The target was a DUF982 domain-containing protein from the Rhizobium/Agrobacterium group, and the sequence used may represent a single domain of it. Its binding site combined helical surface, bearing both hydrophobic and charged side chains, with neighbouring loops.

Target sequence: MTEEDFCRRFITQIELLCSDGRKPFGLVPRWYAMVVASRYWRECGQDGMSPEECAIEDSAYWEDDRRP

The binder was a nanobody of 119 residues, with this starting sequence: EVQLVESGGGLVQAGGSLRLSCAASGFSVGDAIMGWYRQAPGKQRVVVASIIFYDKTDYANSVKGRFTISRDNAKNTVYLQMNSLKPEDTAVYYCARLDYSGGPYGLSWGQGTQVTVSS

Predicted starting complex, target first:
Amino acid sequence: MTEEDFCRRFITQIELLCSDGRKPFGLVPRWYAMVVASRYWRECGQDGMSPEECAIEDSAYWEDDRRP
Amino acid sequence: EVQLVESGGGLVQAGGSLRLSCAASGFSVGDAIMGWYRQAPGKQRVVVASIIFYDKTDYANSVKGRFTISRDNAKNTVYLQMNSLKPEDTAVYYCARLDYSGGPYGLSWGQGTQVTVSS
């Protein structure tokens, strides 16, 4: 998988996770995803994790977990 | 190492204006997502404005048209221009950097500056 393909799928998954109103630290989901995607490629994608798995794990750290 | 220092808060009448500054060191503000958050007494800290590369900006609905976030890369400083202030804007305002080194380390905060808007 190329970095471009990884990042595209990661960004898509972050946006899907936010379709229910969650926001990563209250921020525009696409901006957040674009900035963190390449770091996840380097650190998680190389370990055989899917972009979707990386995005789901990242969502566990979002501060605004008290939102519906 | 990374430091964020807010300034410019104070007491102001409703309808007035303030400009907050966030002087940053240890990183370049142009390379990060920067934001202003606020926390009113007894409430959660919430985002009011954010800025990312290419000067793209986003605002909470409650402040749109009244607040403007900007940055000066040469001074490594982020600003929040607050106009038409309302008593509801009373809060401690925090400058934040989103450092995407991993989820648990996502946000760095300054110490905050108090904004009080009187009726």
């Amino acid at each position: 998988m190329t970095e471009e393909d990884f990042c595209r799928r990661f960004i898509t998954q972050i946006e899907l996770l936010c379709s229910d109103g969650r926001k990563p630290f209250g921020l525009v989901p696409r901006w957040y995803a674009m900035v963190v995607a390449s770091r996840y490629w380097r650190e998680c994608g190389q370990d055989g994790m899917s972009p979707e798995e990386c995005a789901i794990e990242d969502s566990a750290y979002w501060e605004d977990d008290r939102r519906p | 190492e990374v430091q964020l220092v807010e300034s410019g808060g104070g007491l102001v009448q409703a309808g007035g204006s303030l400009r907050l500054s966030c002087a940053a060191s240890g990183f370049s503000v142009g390379d990060a997502i920067m934001g202003w958050y606020r926390q009113a007494p007894g409430k959660q800290r919430v985002v009011v404005a954010s800025i990312i590369f290419y000067d793209k900006t986003d605002y909470a609905n409650s402040v749109k048209g009244r607040f403007t976030i900007s940055r000066d890369n040469a001074k490594n400083t982020v600003y929040l221009q607050m106009n038409s202030l309302k008593p509801e804007d009373t809060a401690v305002y925090y400058c934040a950097r989103l450092d995407y080194s991993g989820g648990p380390y996502g946000l760095s905060w300054g110490q905050g500056t108090q904004v009080t808007v009187s009726s």

Residues are numbered sequentially along each chain, without an antibody numbering scheme. All structures and binding outcomes were computed, and none was measured.

In the starting model, the binder's CDR1 and CDR2 loops used Ile33, Ile52, Phe53, Lys56 and Asp58 to cover a patch formed by target Leu27, Val28, Trp31, Met34 and Val35. In CDR3, Leu98 and Leu107 met target Phe25, Tyr100 lay across target Val35 and Val36, and Pro104 rested on target Tyr61. The framework also took part, with Tyr37 hydrogen-bonded to the backbone of target Phe25, Val47 against target Gly26 and Gln44 against target Arg66.

## Variant 1: I52V

Here I52V kept predicted binding about level with the starting design. In CDR2, isoleucine had touched target Trp31 and Val35, whereas the shorter valine reached only Trp31. Binder Ile33 also left Trp31, but binder Phe53 picked up Val35 and binder Tyr105 met target Tyr40, so gains may have offset losses. The starting design was retained.

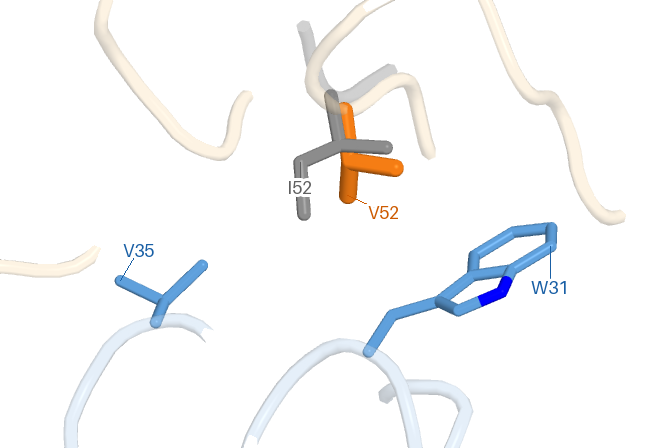
I52V beside target Trp31 and Val35, with the old side chain in gray, the new one in orange and target residues in blue. These views use one predicted model apiece and draw its polar contacts as dashes; only those that persist from model to model count as bonds in the text.

## Variant 2: S50Y

Computed against the best design so far, S50Y was negative for binding. The small CDR2 serine had only grazed target Leu27 and Trp31, and with tyrosine the binder could not be placed reliably. There may have been too little room for an aromatic ring, and serine stayed.

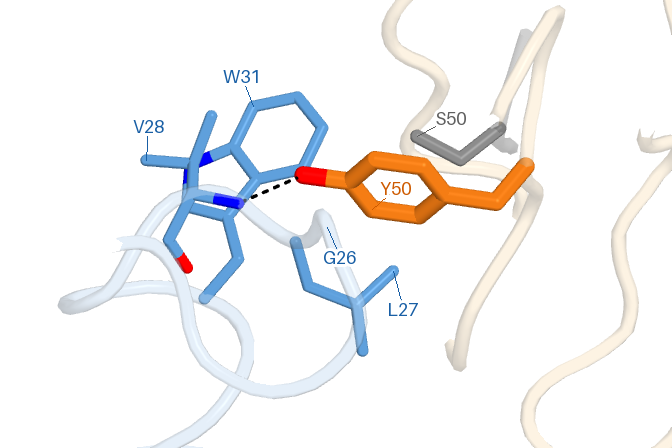
S50Y with target Gly26, Leu27, Val28 and Trp31.

## Variant 3: S101N

The CDR3 substitution S101N left modelled binding essentially as it was. Asparagine, like serine, made only glancing contact with target Arg39, so its amide apparently added little. Elsewhere, binder Phe53 gained target Val35 and binder Gln44 lost target Arg66. The substitution was not kept.

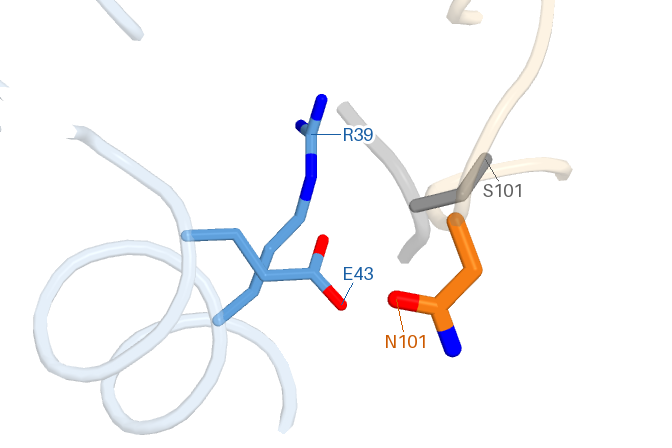
S101N with target Arg39 and Glu43.

## Variant 4: S50E

In the S50E variant, predicted recognition of the target was far poorer. No dependable model of the complex emerged, leaving the cause to inference. Glutamate would put both extra length and a charge beside target Leu27 and Trp31, where shedding its water would probably be costly. Serine was retained.

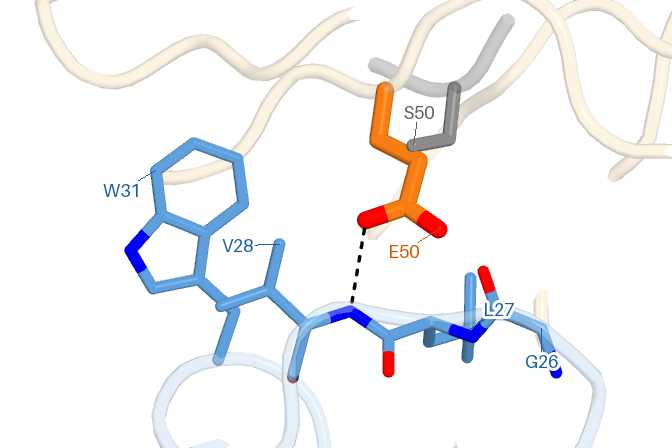
S50E with target Gly26, Leu27, Val28 and Trp31.

## Variant 5: S50R

Here S50R sharply lowered predicted binding and was set aside. The binder's placement was again uncertain. Since aromatic, acidic and basic replacements had all fared worse than serine, their common feature, greater bulk beside target Leu27 and Trp31, was the simplest explanation.

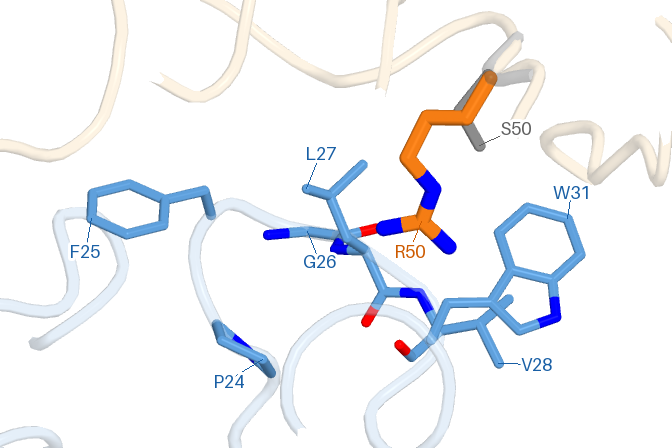
S50R laid onto the earlier design's pose, with target residues including Phe25, Leu27 and Trp31.

## Variant 6: G103W

Compared with the best design so far, G103W was computed to be positive for binding. The CDR3 glycine had merely brushed target Phe25. With tryptophan the binder shifted, and the new ring packed against target Tyr40, Glu57 and Tyr61 while hydrogen-bonding to Tyr40. An indole offers a broad face and a hydrogen-bond donor, which probably suited this partly aromatic, partly polar surface.

Nearby, the backbone of binder Ser101 bonded to target Arg39, and binder Tyr105 settled on target Val36 and Tyr40. Binder Ile33, Gln44 and Phe53 lost their respective contacts with target Trp31, Arg66 and Met34. This variant became the best design so far.

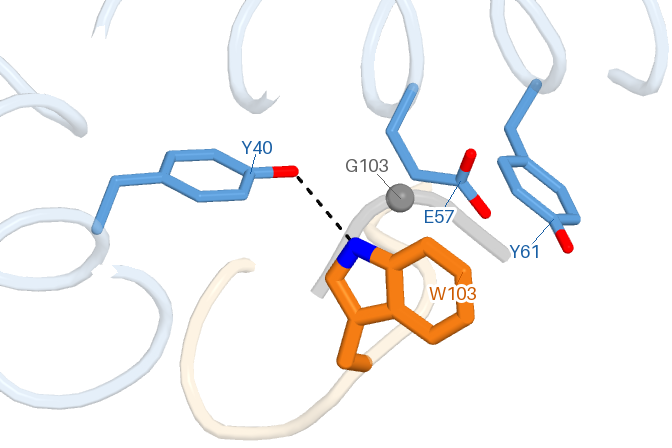
G103W with target Tyr40, Glu57 and Tyr61, the old binder laid onto the new pose.

## Variant 7: P104R

In the binder's CDR3, P104R weakened predicted binding. Proline had rested on target Tyr61, but arginine found no lasting partner. Binder Trp103 lost both its packing and its hydrogen bond with target Tyr40, while bonding to target Arg39 passed from binder Ser101 to Gly102 and Tyr105. The rigid proline, which may have helped position the adjacent tryptophan, was kept.

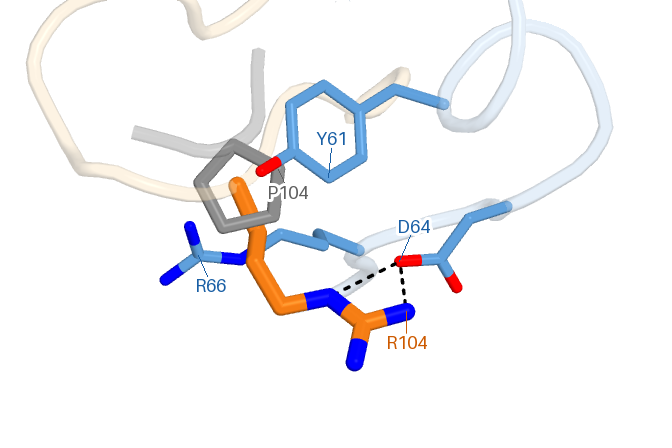
P104R with target Tyr61, Asp64 and Arg66.

## Variant 8: S101Y

In the S101Y variant, modelled recognition was poorer. The backbone hydrogen bond to target Arg39 survived, but the ring added no contact. Binder Trp103 lost its hydrogen bond to target Tyr40, and binder Leu98 left target Leu27. Because asparagine had been tolerated in the starting design, the larger ring may have disturbed CDR3. Serine stayed.

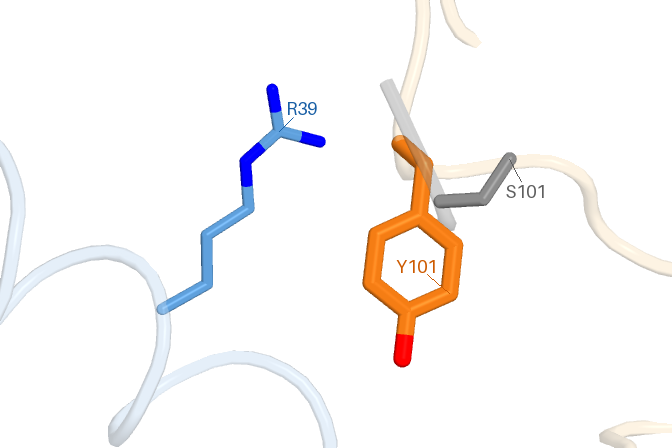
S101Y with target Arg39.

## Variant 9: L107K

Here L107K greatly lowered predicted binding. This CDR3 leucine had packed against target Phe25, and the lysine variant gave no trustworthy bound arrangement. A branched hydrocarbon was probably a much better match for the phenyl ring than a flexible chain ending in a charge. Leucine was retained.

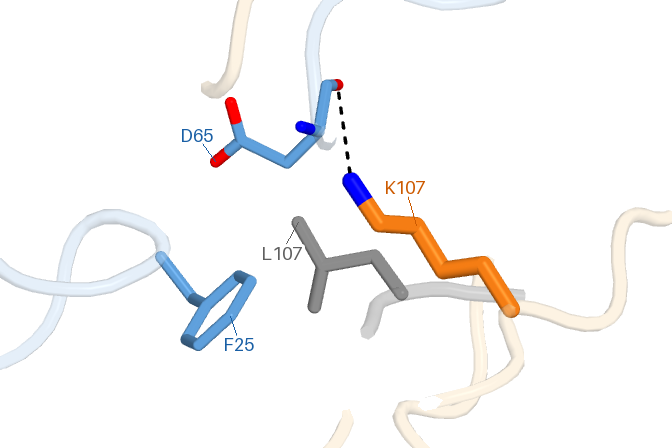
L107K with target Phe25 and Asp65.

## Variant 10: D31N

Computed against the best design so far, D31N was neutral for binding. Neither aspartate nor asparagine at this CDR1 position engaged the target consistently, which probably explained why removing the charge mattered little. Binder Leu98 lost contact with target Leu27 at no evident cost. The substitution was not carried forward.

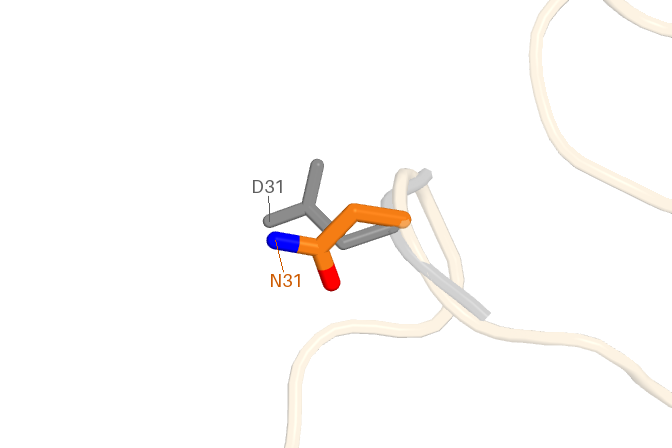
D31N, with no target residue near enough to be drawn.

## Variant 11: D58F

The CDR2 substitution D58F severely weakened modelled binding. In the best design so far, aspartate formed a salt bridge with target Lys23 and lay against target Val28 and Trp31. Phenylalanine might seem suited to those hydrophobic neighbours, but the complex could no longer be modelled with confidence. Loss of the charge pair, added bulk or both may have been responsible, and aspartate stayed.

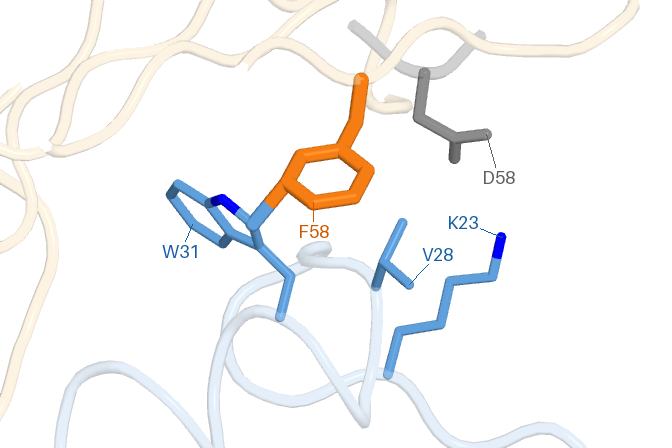
D58F with target Lys23, Val28 and Trp31.

## Variant 12: S50Y

In the S50Y variant of the design carrying Trp103, predicted recognition was far poorer. Serine's light touch on target Leu27 and Trp31 again gave way to an uncertain pose. The added CDR3 contacts apparently could not compensate for a large residue here, and the substitution was dropped.

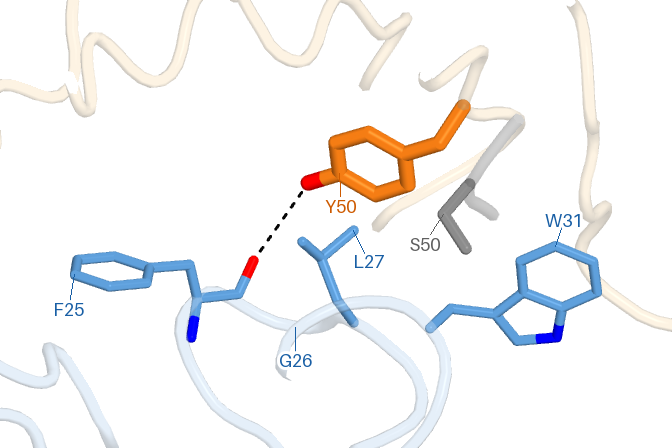
S50Y with target Phe25, Gly26, Leu27 and Trp31.

## Variant 13: I33V

Here I33V raised predicted binding. Valine, one carbon smaller but still branched and hydrophobic, preserved this CDR1 position's packing against target Leu27 and Val35. The only contact change was that binder Leu98 left target Leu27, so the contacts did not explain the gain. I33V joined G103W in the best design so far.

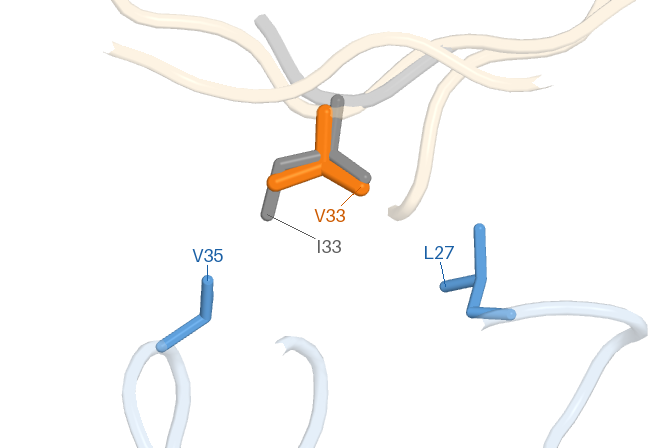
I33V with target Leu27 and Val35.

## Variant 14: P104R

Computed against the design now carrying Val33, P104R was strongly negative for binding. As before, arginine gave up proline's contact with target Tyr61 without a steady replacement, and binder Trp103 parted from target Tyr40. The backbone bond to target Arg39 moved from binder Ser101 to Gly102. The repetition supported a role for proline in shaping the loop, and it was kept.

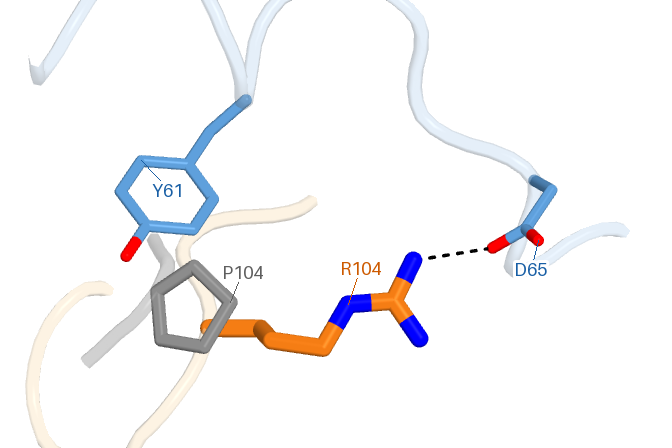
P104R with target Tyr61 and Asp65.

## Variant 15: K56M

In the binder's CDR2, K56M left expected binding about the same. Both side chains lay against target Trp31, suggesting that this contact relied on lysine's hydrocarbon stem, which methionine can mimic, more than on its charge. Lysine remained in place.

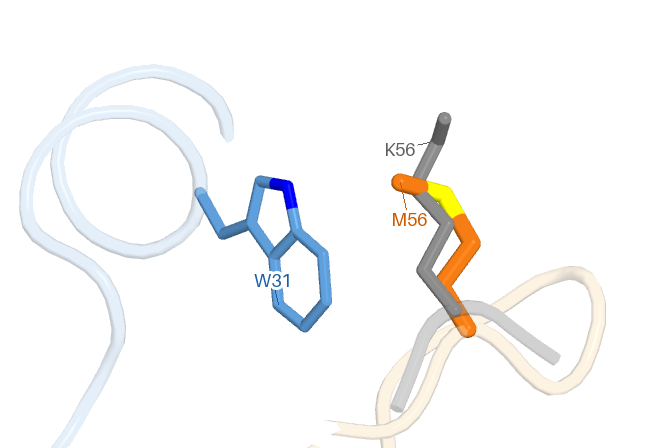
K56M with target Trp31.

## Variant 16: I52V

In the I52V variant of the design carrying Val33 and Trp103, predicted recognition was better. Isoleucine now touched only target Trp31, and valine preserved that contact. Neighbouring binder Phe53 gained packing against target Trp31 and Met34, and binder Tyr105 gained a backbone hydrogen bond with target Arg66.

The smaller residue may have let Phe53 settle closer to the helix. The same substitution had been neutral in the starting design, so its value appeared to depend on its surroundings. It was carried forward.

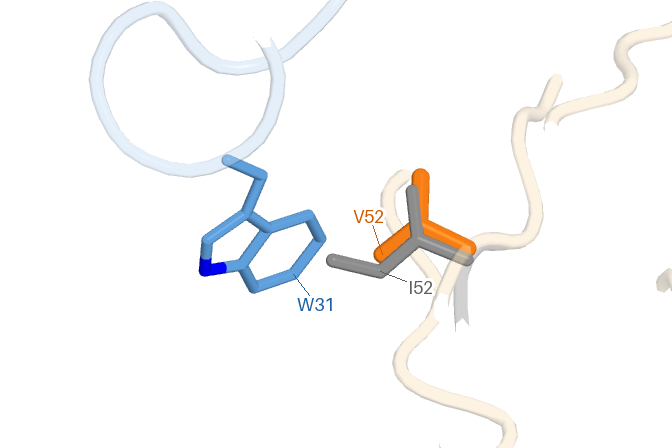
I52V with target Trp31.

## Variant 17: P104F

Here P104F lowered modelled binding by a large margin. Proline had packed against target Tyr61 and made a backbone hydrogen bond with target Arg66, whereas phenylalanine held no stable contact. Binder Tyr105 reached Tyr61, but binder Trp103 lost its hold on target Tyr40 and binder Asp58 left target Trp31. A hydrophobic ring had thus disrupted the same Tyr40 contacts as arginine, pointing to proline's backbone constraint as the likely requirement. Proline stayed.

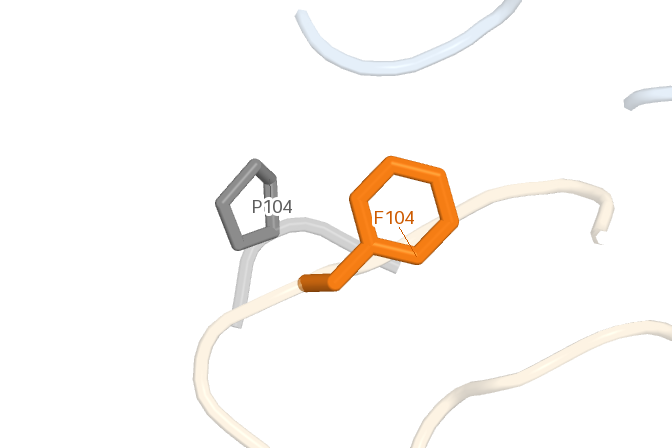
P104F with the old binder laid onto the new pose and no target residue near enough to be drawn.

## Variant 18: Y100K

Compared with the best design so far, Y100K was computed to be strongly negative for binding. The CDR3 tyrosine had spanned target Val35, Val36 and Arg39. Lysine kept the backbone hydrogen bond to Arg39 but packed only against Val35. Binder Trp103 gained contact with target Glu43 while losing its bond to target Tyr40 and its packing on target Tyr61, and binder Tyr105 lost its bond to Glu43. A narrow, positive side chain near an arginine was probably a poor replacement for the broad ring, and it was not kept.

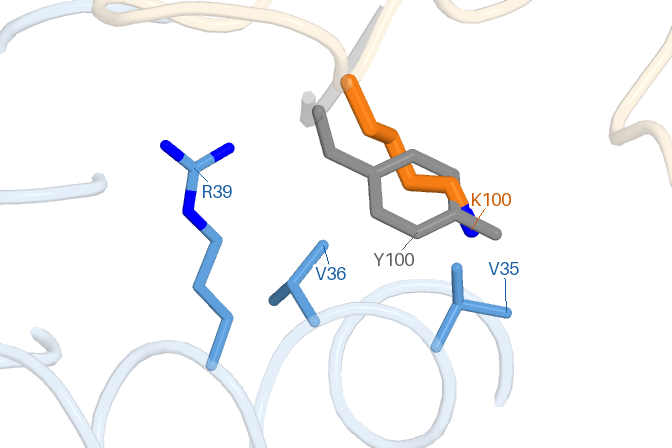
Y100K with target Val35, Val36 and Arg39.

## The final design and the target's preferences

The best design overall was variant 16, carrying I33V+I52V+G103W. Its predicted binding was far better than that of the starting design, and its interface was modelled with confidence.

Final sequence: EVQLVESGGGLVQAGGSLRLSCAASGFSVGDAVMGWYRQAPGKQRVVVASIVFYDKTDYANSVKGRFTISRDNAKNTVYLQMNSLKPEDTAVYYCARLDYSGWPYGLSWGQGTQVTVSS

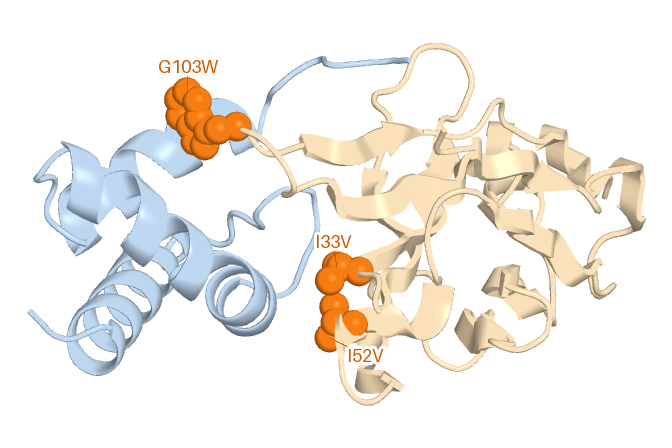
The whole final complex, with the target in pale blue, the binder in pale orange and the side chains changed by I33V+I52V+G103W as orange spheres.

The predictions favored a binder whose CDR3 laid aromatic side chains across the target's helices: Tyr100 on target Val35, Val36 and Arg39, and Trp103 on target Tyr40, Glu57 and Tyr61, with Pro104 probably holding the loop in shape. They also favored hydrophobic Leu107 against target Phe25 and acidic Asp58 opposite target Lys23. Compact valines suited binder positions 33 and 52, facing the patch of target Leu27, Trp31 and Val35, although Val52 helped only in the design carrying the other two substitutions. Binder Tyr37, Val47, Phe53, Leu98, Tyr105 and Trp109 also contacted the target but were never varied.

There was some latitude in the binder for asparagine at positions 31 and 101 and for methionine at 56. The predictions argued against large residues in place of Ser50, tyrosine at 101, lysine at 100 or 107, phenylalanine at 58, and either arginine or phenylalanine in place of Pro104.